A valine on a β-strand, with a glutamate as its neighbour, is the most distinctive residue of this site, where hydrophobic and charged side chains lie close together. The target is a cupin type-2 domain-containing protein from unclassified Candidatus Tectomicrobia, and the binder is a nanobody.

Target sequence: MSGEGRPEGGRALAVNLGEMVRFVPGGISSRTVFKDERGQAILFCLAPGEDLLEHTAAHPAAVHILEGSGTFEMEGEVHPAAPGALFHLPARLPHAVRAEPGGKGLVFLLTMFFLPK

Starting nanobody: QVQLQESGGGLVQAGGSLRLSCAASGTIFSILVGGWYRQAPGKEREFVATIFSNGRTYYADSVKGRFTISRDNAKNTVYLQMNSLKPEDTAVYYCAVRVRERGKRRLRPYYWGQGTQVTVSS

Backbone model:
Amino acid sequence: MSGEGRPEGGRALAVNLGEMVRFVPGGISSRTVFKDERGQAILFCLAPGEDLLEHTAAHPAAVHILEGSGTFEMEGEVHPAAPGALFHLPARLPHAVRAEPGGKGLVFLLTMFFLPK
Amino acid sequence: QVQLQESGGGLVQAGGSLRLSCAASGTIFSILVGGWYRQAPGKEREFVATIFSNGRTYYADSVKGRFTISRDNAKNTVYLQMNSLKPEDTAVYYCAVRVRERGKRRLRPYYWGQGTQVTVSS
Repeated sequence: MSGEGRPEGGRALAVNLGEMVRFVPGGISSRTVFKDERGQAILFCLAPGEDLLEHTAAHPAAVHILEGSGTFEMEGEVHPAAPGALFHLPARLPHAVRAEPGGKGLVFLLTMFFLPK
Repeated sequence: QVQLQESGGGLVQAGGSLRLSCAASGTIFSILVGGWYRQAPGKEREFVATIFSNGRTYYADSVKGRFTISRDNAKNTVYLQMNSLKPEDTAVYYCAVRVRERGKRRLRPYYWGQGTQVTVSS
């Protein structure tokens, strides 16, 4: 893929994430916003009642809730996932995200920070 | 297993009040998230209110200022106080909870009640 493995990292980017939001009825959509050797950002859109379970990730991540509502689970606790919420996940921390069953769904940005050598 | 019993629905005049209760029983250790949802005929189920174990609450715009969600942890019960009721609030109201269960590490999806009818007449 043409952008992968660039020695200088990625390219500059300016986007409106709200304009990238697309829901699949009864499902989950995701779209890579950027990716380079230092990290990636993925926009997730969860239809109402859908969940995204993550056993672990090798890299630290941040989850920033943009639209809608739901729950975020980590370390046996359930946290509100509402606009403005931010969750920081050290590497290998199990977590799960669920959109409210009767709401508008849940939109969040997942940014992974690839560990340096 | 966890079972939910909703109560408190009924017929009320516009401007009146009702209090819904949702008692959780069975293998429940604690309620982590409690919520109320409603479905009017011909419409999709919609979010009304949620309350988290840390006491944070969230409301749909259509009910904010009129409805109050609360919880009694000793009774494993979630309440919805509905004031200034309008005909548009007419619906079947469902309680839904996420719980910590005795003897289980994984958190389950929501448990749902069977629903209680609320009818607001003009």

Residues are numbered sequentially along each chain, without an antibody scheme. All structures and binding outcomes here are computed, and none has been measured. The starting design has no reliable docked pose. It is the first parent, meaning the best design so far, from which each mutant is made.

L32Q, in the binder's CDR1, is predicted to be damaging. Neither parent nor mutant docks convincingly, so contacts cannot explain the result. The leucine stays.

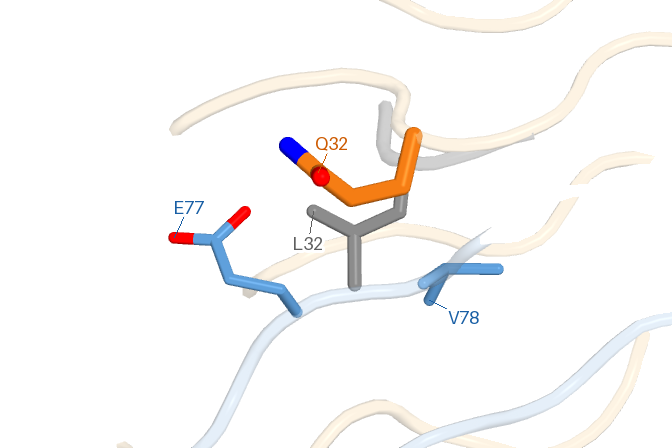
L32Q near target E77 and V78, with the old side chain in gray, the new one in orange and target residues in blue. Dashes in these pictures mark polar contacts in a single prediction; only those that persist from model to model count as bonds in the text.

Y110Q, in CDR3, is expected to reduce affinity. An aromatic ring gives way to a flexible amide, but the binder's placement remains too uncertain to say what is lost.

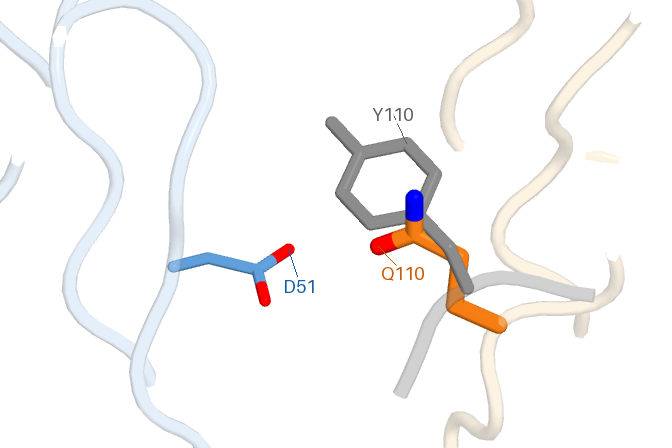
Y110Q with target D51, the old binder overlaid on the new pose.

With F52L, in CDR2, predicted binding is weaker. Leucine keeps the hydrophobic character without the ring, and again there is no trustworthy interface to inspect.

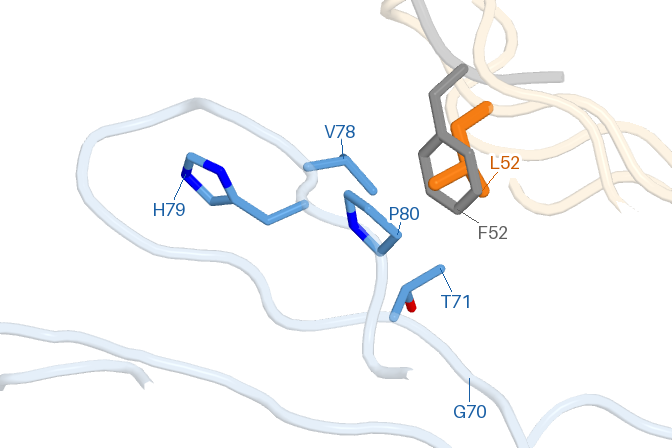
F52L beside target T71, V78, H79 and P80.

F52E is expected to hurt as well. This swap puts a negative charge in place of the ring, and the pose stays unresolved.

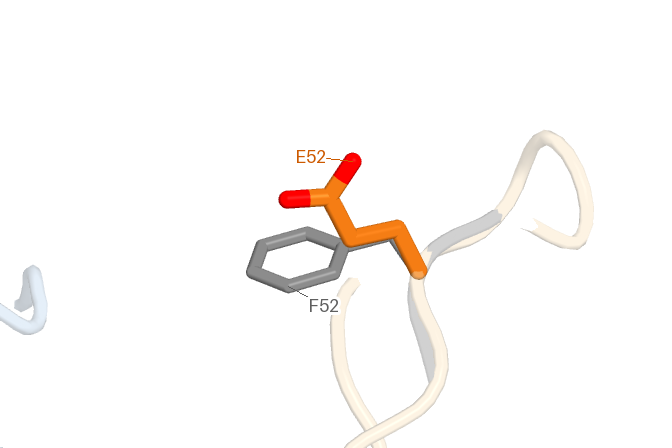
F52E, with the old binder overlaid on the new pose and no target residue near enough to draw.

F52Y is also predicted to be damaging, although it adds only a hydroxyl. Phenylalanine is favored over all three replacements, for reasons these uncertain poses cannot show. The starting design remains the parent.

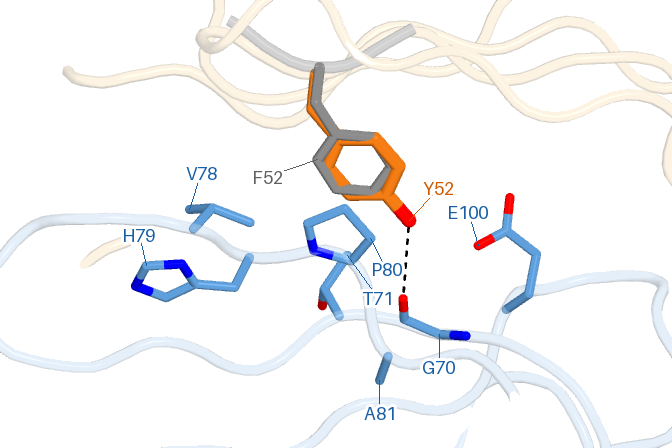
F52Y among target residues including T71, V78, P80 and E100.

R98I, in CDR3, is expected to enhance affinity greatly. The nanobody now takes up a credible pose, with its I98 just grazing target T71, V78 and R98 (both chains have a residue of interest at 98). Such light contact seems too little to explain the gain, so removing the arginine may matter too. In this pose it would bring a positive charge close to the target's own arginine and to a nonpolar valine, which isoleucine suits better. This mutant becomes the parent.

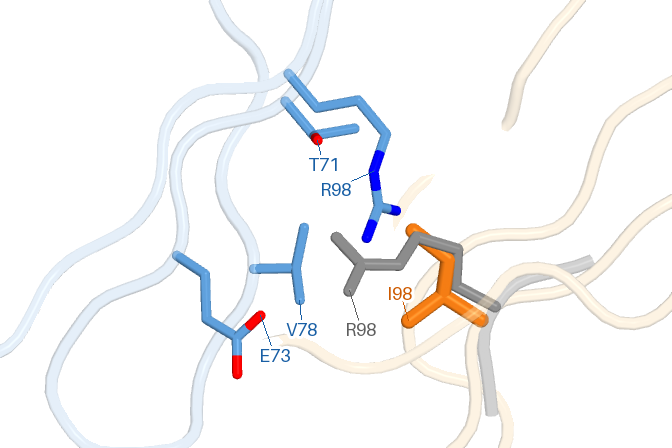
Binder R98I with target T71, E73, V78 and R98.

L32Q, now on the R98I background, gives weaker predicted binding. The parent's L32 rests against target V78. Glutamine keeps that contact and adds hydrogen bonds to target E77 and the backbone of G76. Extra hydrogen bonds need not be a net gain: an amide must give up water to form them, and it is probably a poorer partner for valine than leucine is. The swap is dropped.

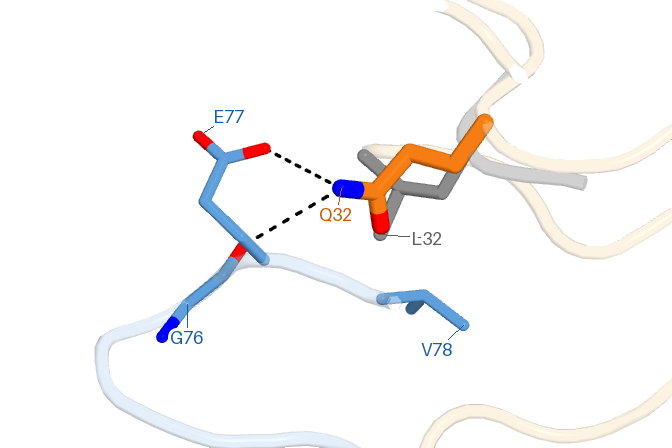
L32Q next to target G76, E77 and V78.

R106S, in CDR3, is predicted to be advantageous. The arginine lies against target L53, whereas the serine only brushes target H55, E73 and P94. Nearby, binder R108 gains a backbone hydrogen bond to target E73. A plausible reading is that the shorter side chain lets the loop settle against that strand, which is worth more than the L53 contact. The parent now carries R98I+R106S.

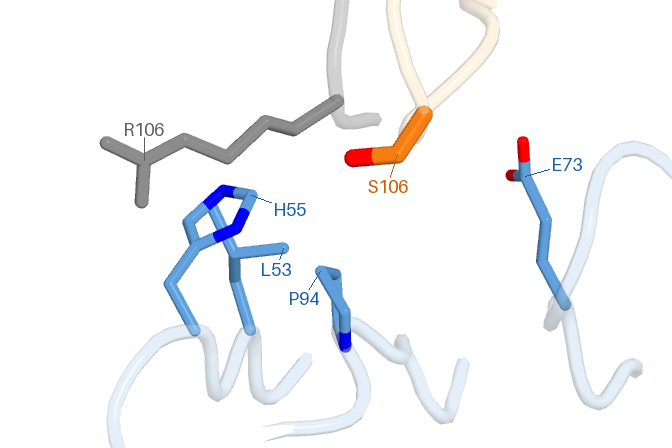
R106S with target L53, H55, E73 and P94.

R56S, in CDR2, is predicted to be tolerated, leaving binding about the same. Arginine and serine alike make only glancing contact with target P80, which suggests that this position contributes little. The swap is not carried forward.

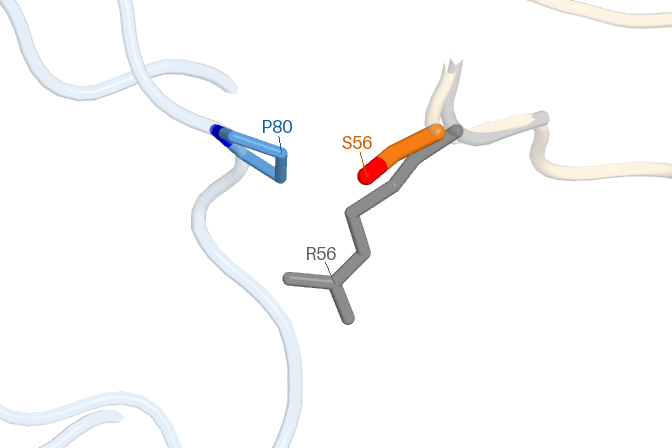
R56S near target P80.

Y110S is expected to hurt badly. In the parent, this CDR3 tyrosine lies against target R98 and P101, and with serine the nanobody no longer docks reliably. An aromatic ring offers a broad face for both arginine and proline to lean on, and serine is presumably too small to stand in for it. The tyrosine stays.

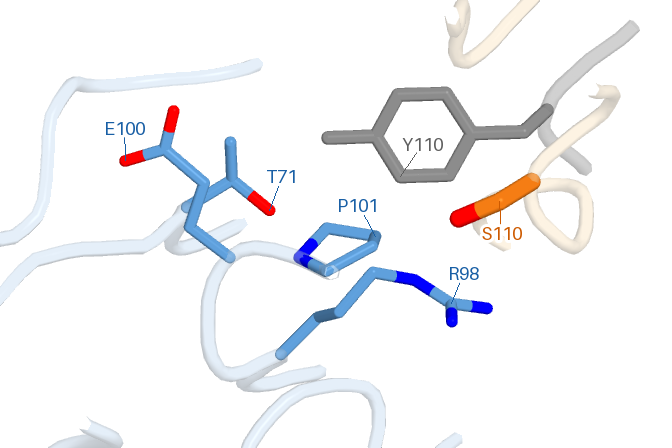
Y110S with target T71, R98, E100 and P101.

With L32W, predicted binding is much weaker. Tryptophan spreads over target G76 and E77 as well as V78, the leucine's partner, but the pose shifts. Binder F52 comes off V78, binder R100 loses its hydrogen bond to the G76 backbone, and binder R108 loses its backbone hydrogen bond to E73. The indole appears to make room for itself at the expense of other loops, so leucine is kept.

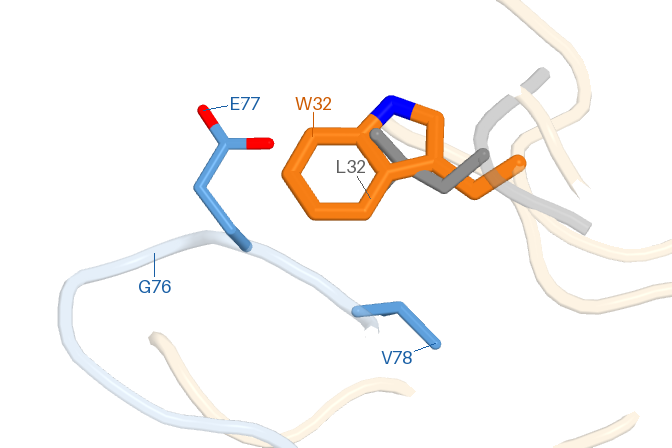
L32W beside target G76, E77 and V78.

V33L, next door in CDR1, is predicted to be severely damaging. Both side chains sit against target V78, and the differences turn up elsewhere. Binder T50 gains a hydrogen bond to target E100 and binder L107 comes against target E73, while binder R108 loses both its packing and its backbone hydrogen bond with E73. One extra carbon may be enough to disturb how CDR3 is seated, and the new contacts apparently do not compensate. The parent is unchanged.

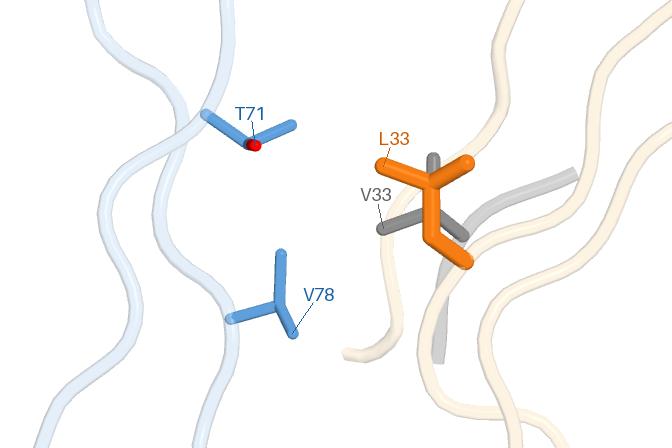
V33L with target T71 and V78.

R100E, in CDR3, is expected to reduce affinity sharply. The parent's arginine forms a salt bridge with target E77 and a hydrogen bond to the backbone of target G76, while glutamate finds no lasting contact. It cannot donate that hydrogen bond, and its charge is probably repelled by E77. The arginine is retained.

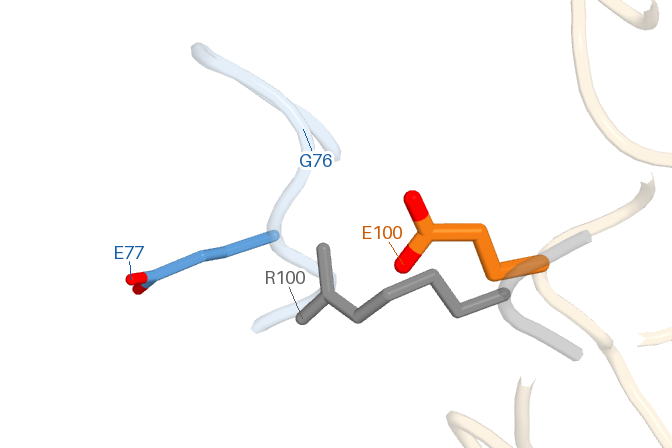
R100E near target G76 and E77.

I98D makes predicted binding far weaker. In the current parent, I98 is nestled against target V78, and with aspartate there is no dependable pose. One might expect an acid to pair with target R98, but the cost of burying a charge beside the valine seems to dominate. The swap is discarded.

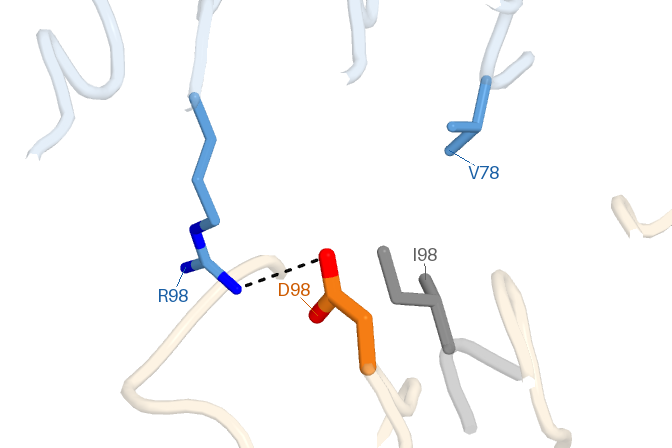
Binder I98D with target V78 and R98.

I98H is likewise predicted to be highly damaging. The isoleucine's contact with target V78 again gives way to an uncertain pose. Histidine is polar though usually uncharged, so taken together with arginine and aspartate, it suggests that this position needs a nonpolar side chain of suitable shape. Isoleucine stays.

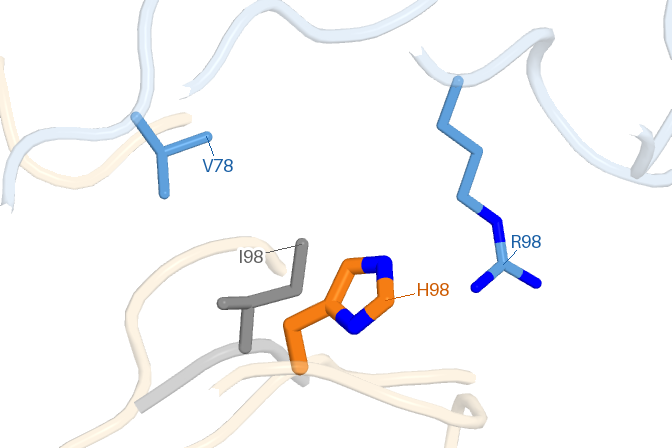
Binder I98H beside target V78 and R98.

R100N is expected to hurt. Asparagine holds no consistent contact with the target, giving up the arginine's links to E77 and the G76 backbone. The penalty is smaller than for R100E, which fits the idea that a short, neutral side chain only loses the attraction, while an acid adds repulsion. The parent keeps its arginine.

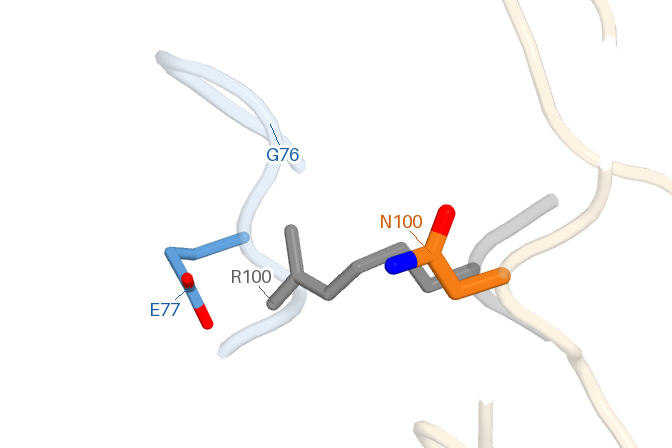
R100N with target G76 and E77.

The best design overall is R98I+R106S. Its predicted binding is far stronger than that of the starting nanobody, and its interface is modelled with moderate confidence.

Final nanobody: QVQLQESGGGLVQAGGSLRLSCAASGTIFSILVGGWYRQAPGKEREFVATIFSNGRTYYADSVKGRFTISRDNAKNTVYLQMNSLKPEDTAVYYCAVIVRERGKRSLRPYYWGQGTQVTVSS

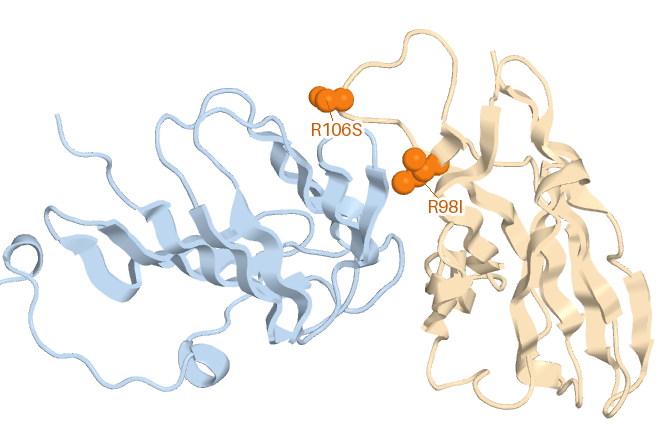
The whole final complex, with the target in pale blue, the binder in pale orange and the side chains changed by R98I+R106S as orange spheres.

What the predictions favor on this target is, first, a closely fitted hydrophobic cluster around target V78, built from binder L32, V33, F52 and I98. Position 98 does best with an aliphatic side chain and poorly with the charged or polar ones tried. Size matters too, since extra bulk at 32 or 33 is expected to hurt badly even when it is hydrophobic, and a polar amide at 32 is also disfavored. Phenylalanine is preferred at 52, where it also meets target T71, H79 and P80, though its alternatives were compared only without a reliable pose.

Around that cluster, the predictions favor a long, positive side chain at binder 100 to reach target E77 and the G76 backbone, and an aromatic ring at binder 110 against target R98 and P101. Serine is preferred to arginine at binder 106. The backbone hydrogen bond between binder R108 and target E73 looks worth protecting, as it appears with a predicted gain and disappears in two large predicted losses. Binder 56 accepts either arginine or serine.

The modelled interface also uses positions that no swap tests. Binder Y58 lies on target P80 and A82, and binder L107 on target A96 and R98. From the framework, Y37, F47 and W112 meet the target loop from E100 to G102, and D61 forms a salt bridge with target K104. Overall, the predictions favor keeping the cluster around target V78 nonpolar and snug, avoiding an acid opposite target E77, and passing up new contacts that displace the ones CDR3 already makes.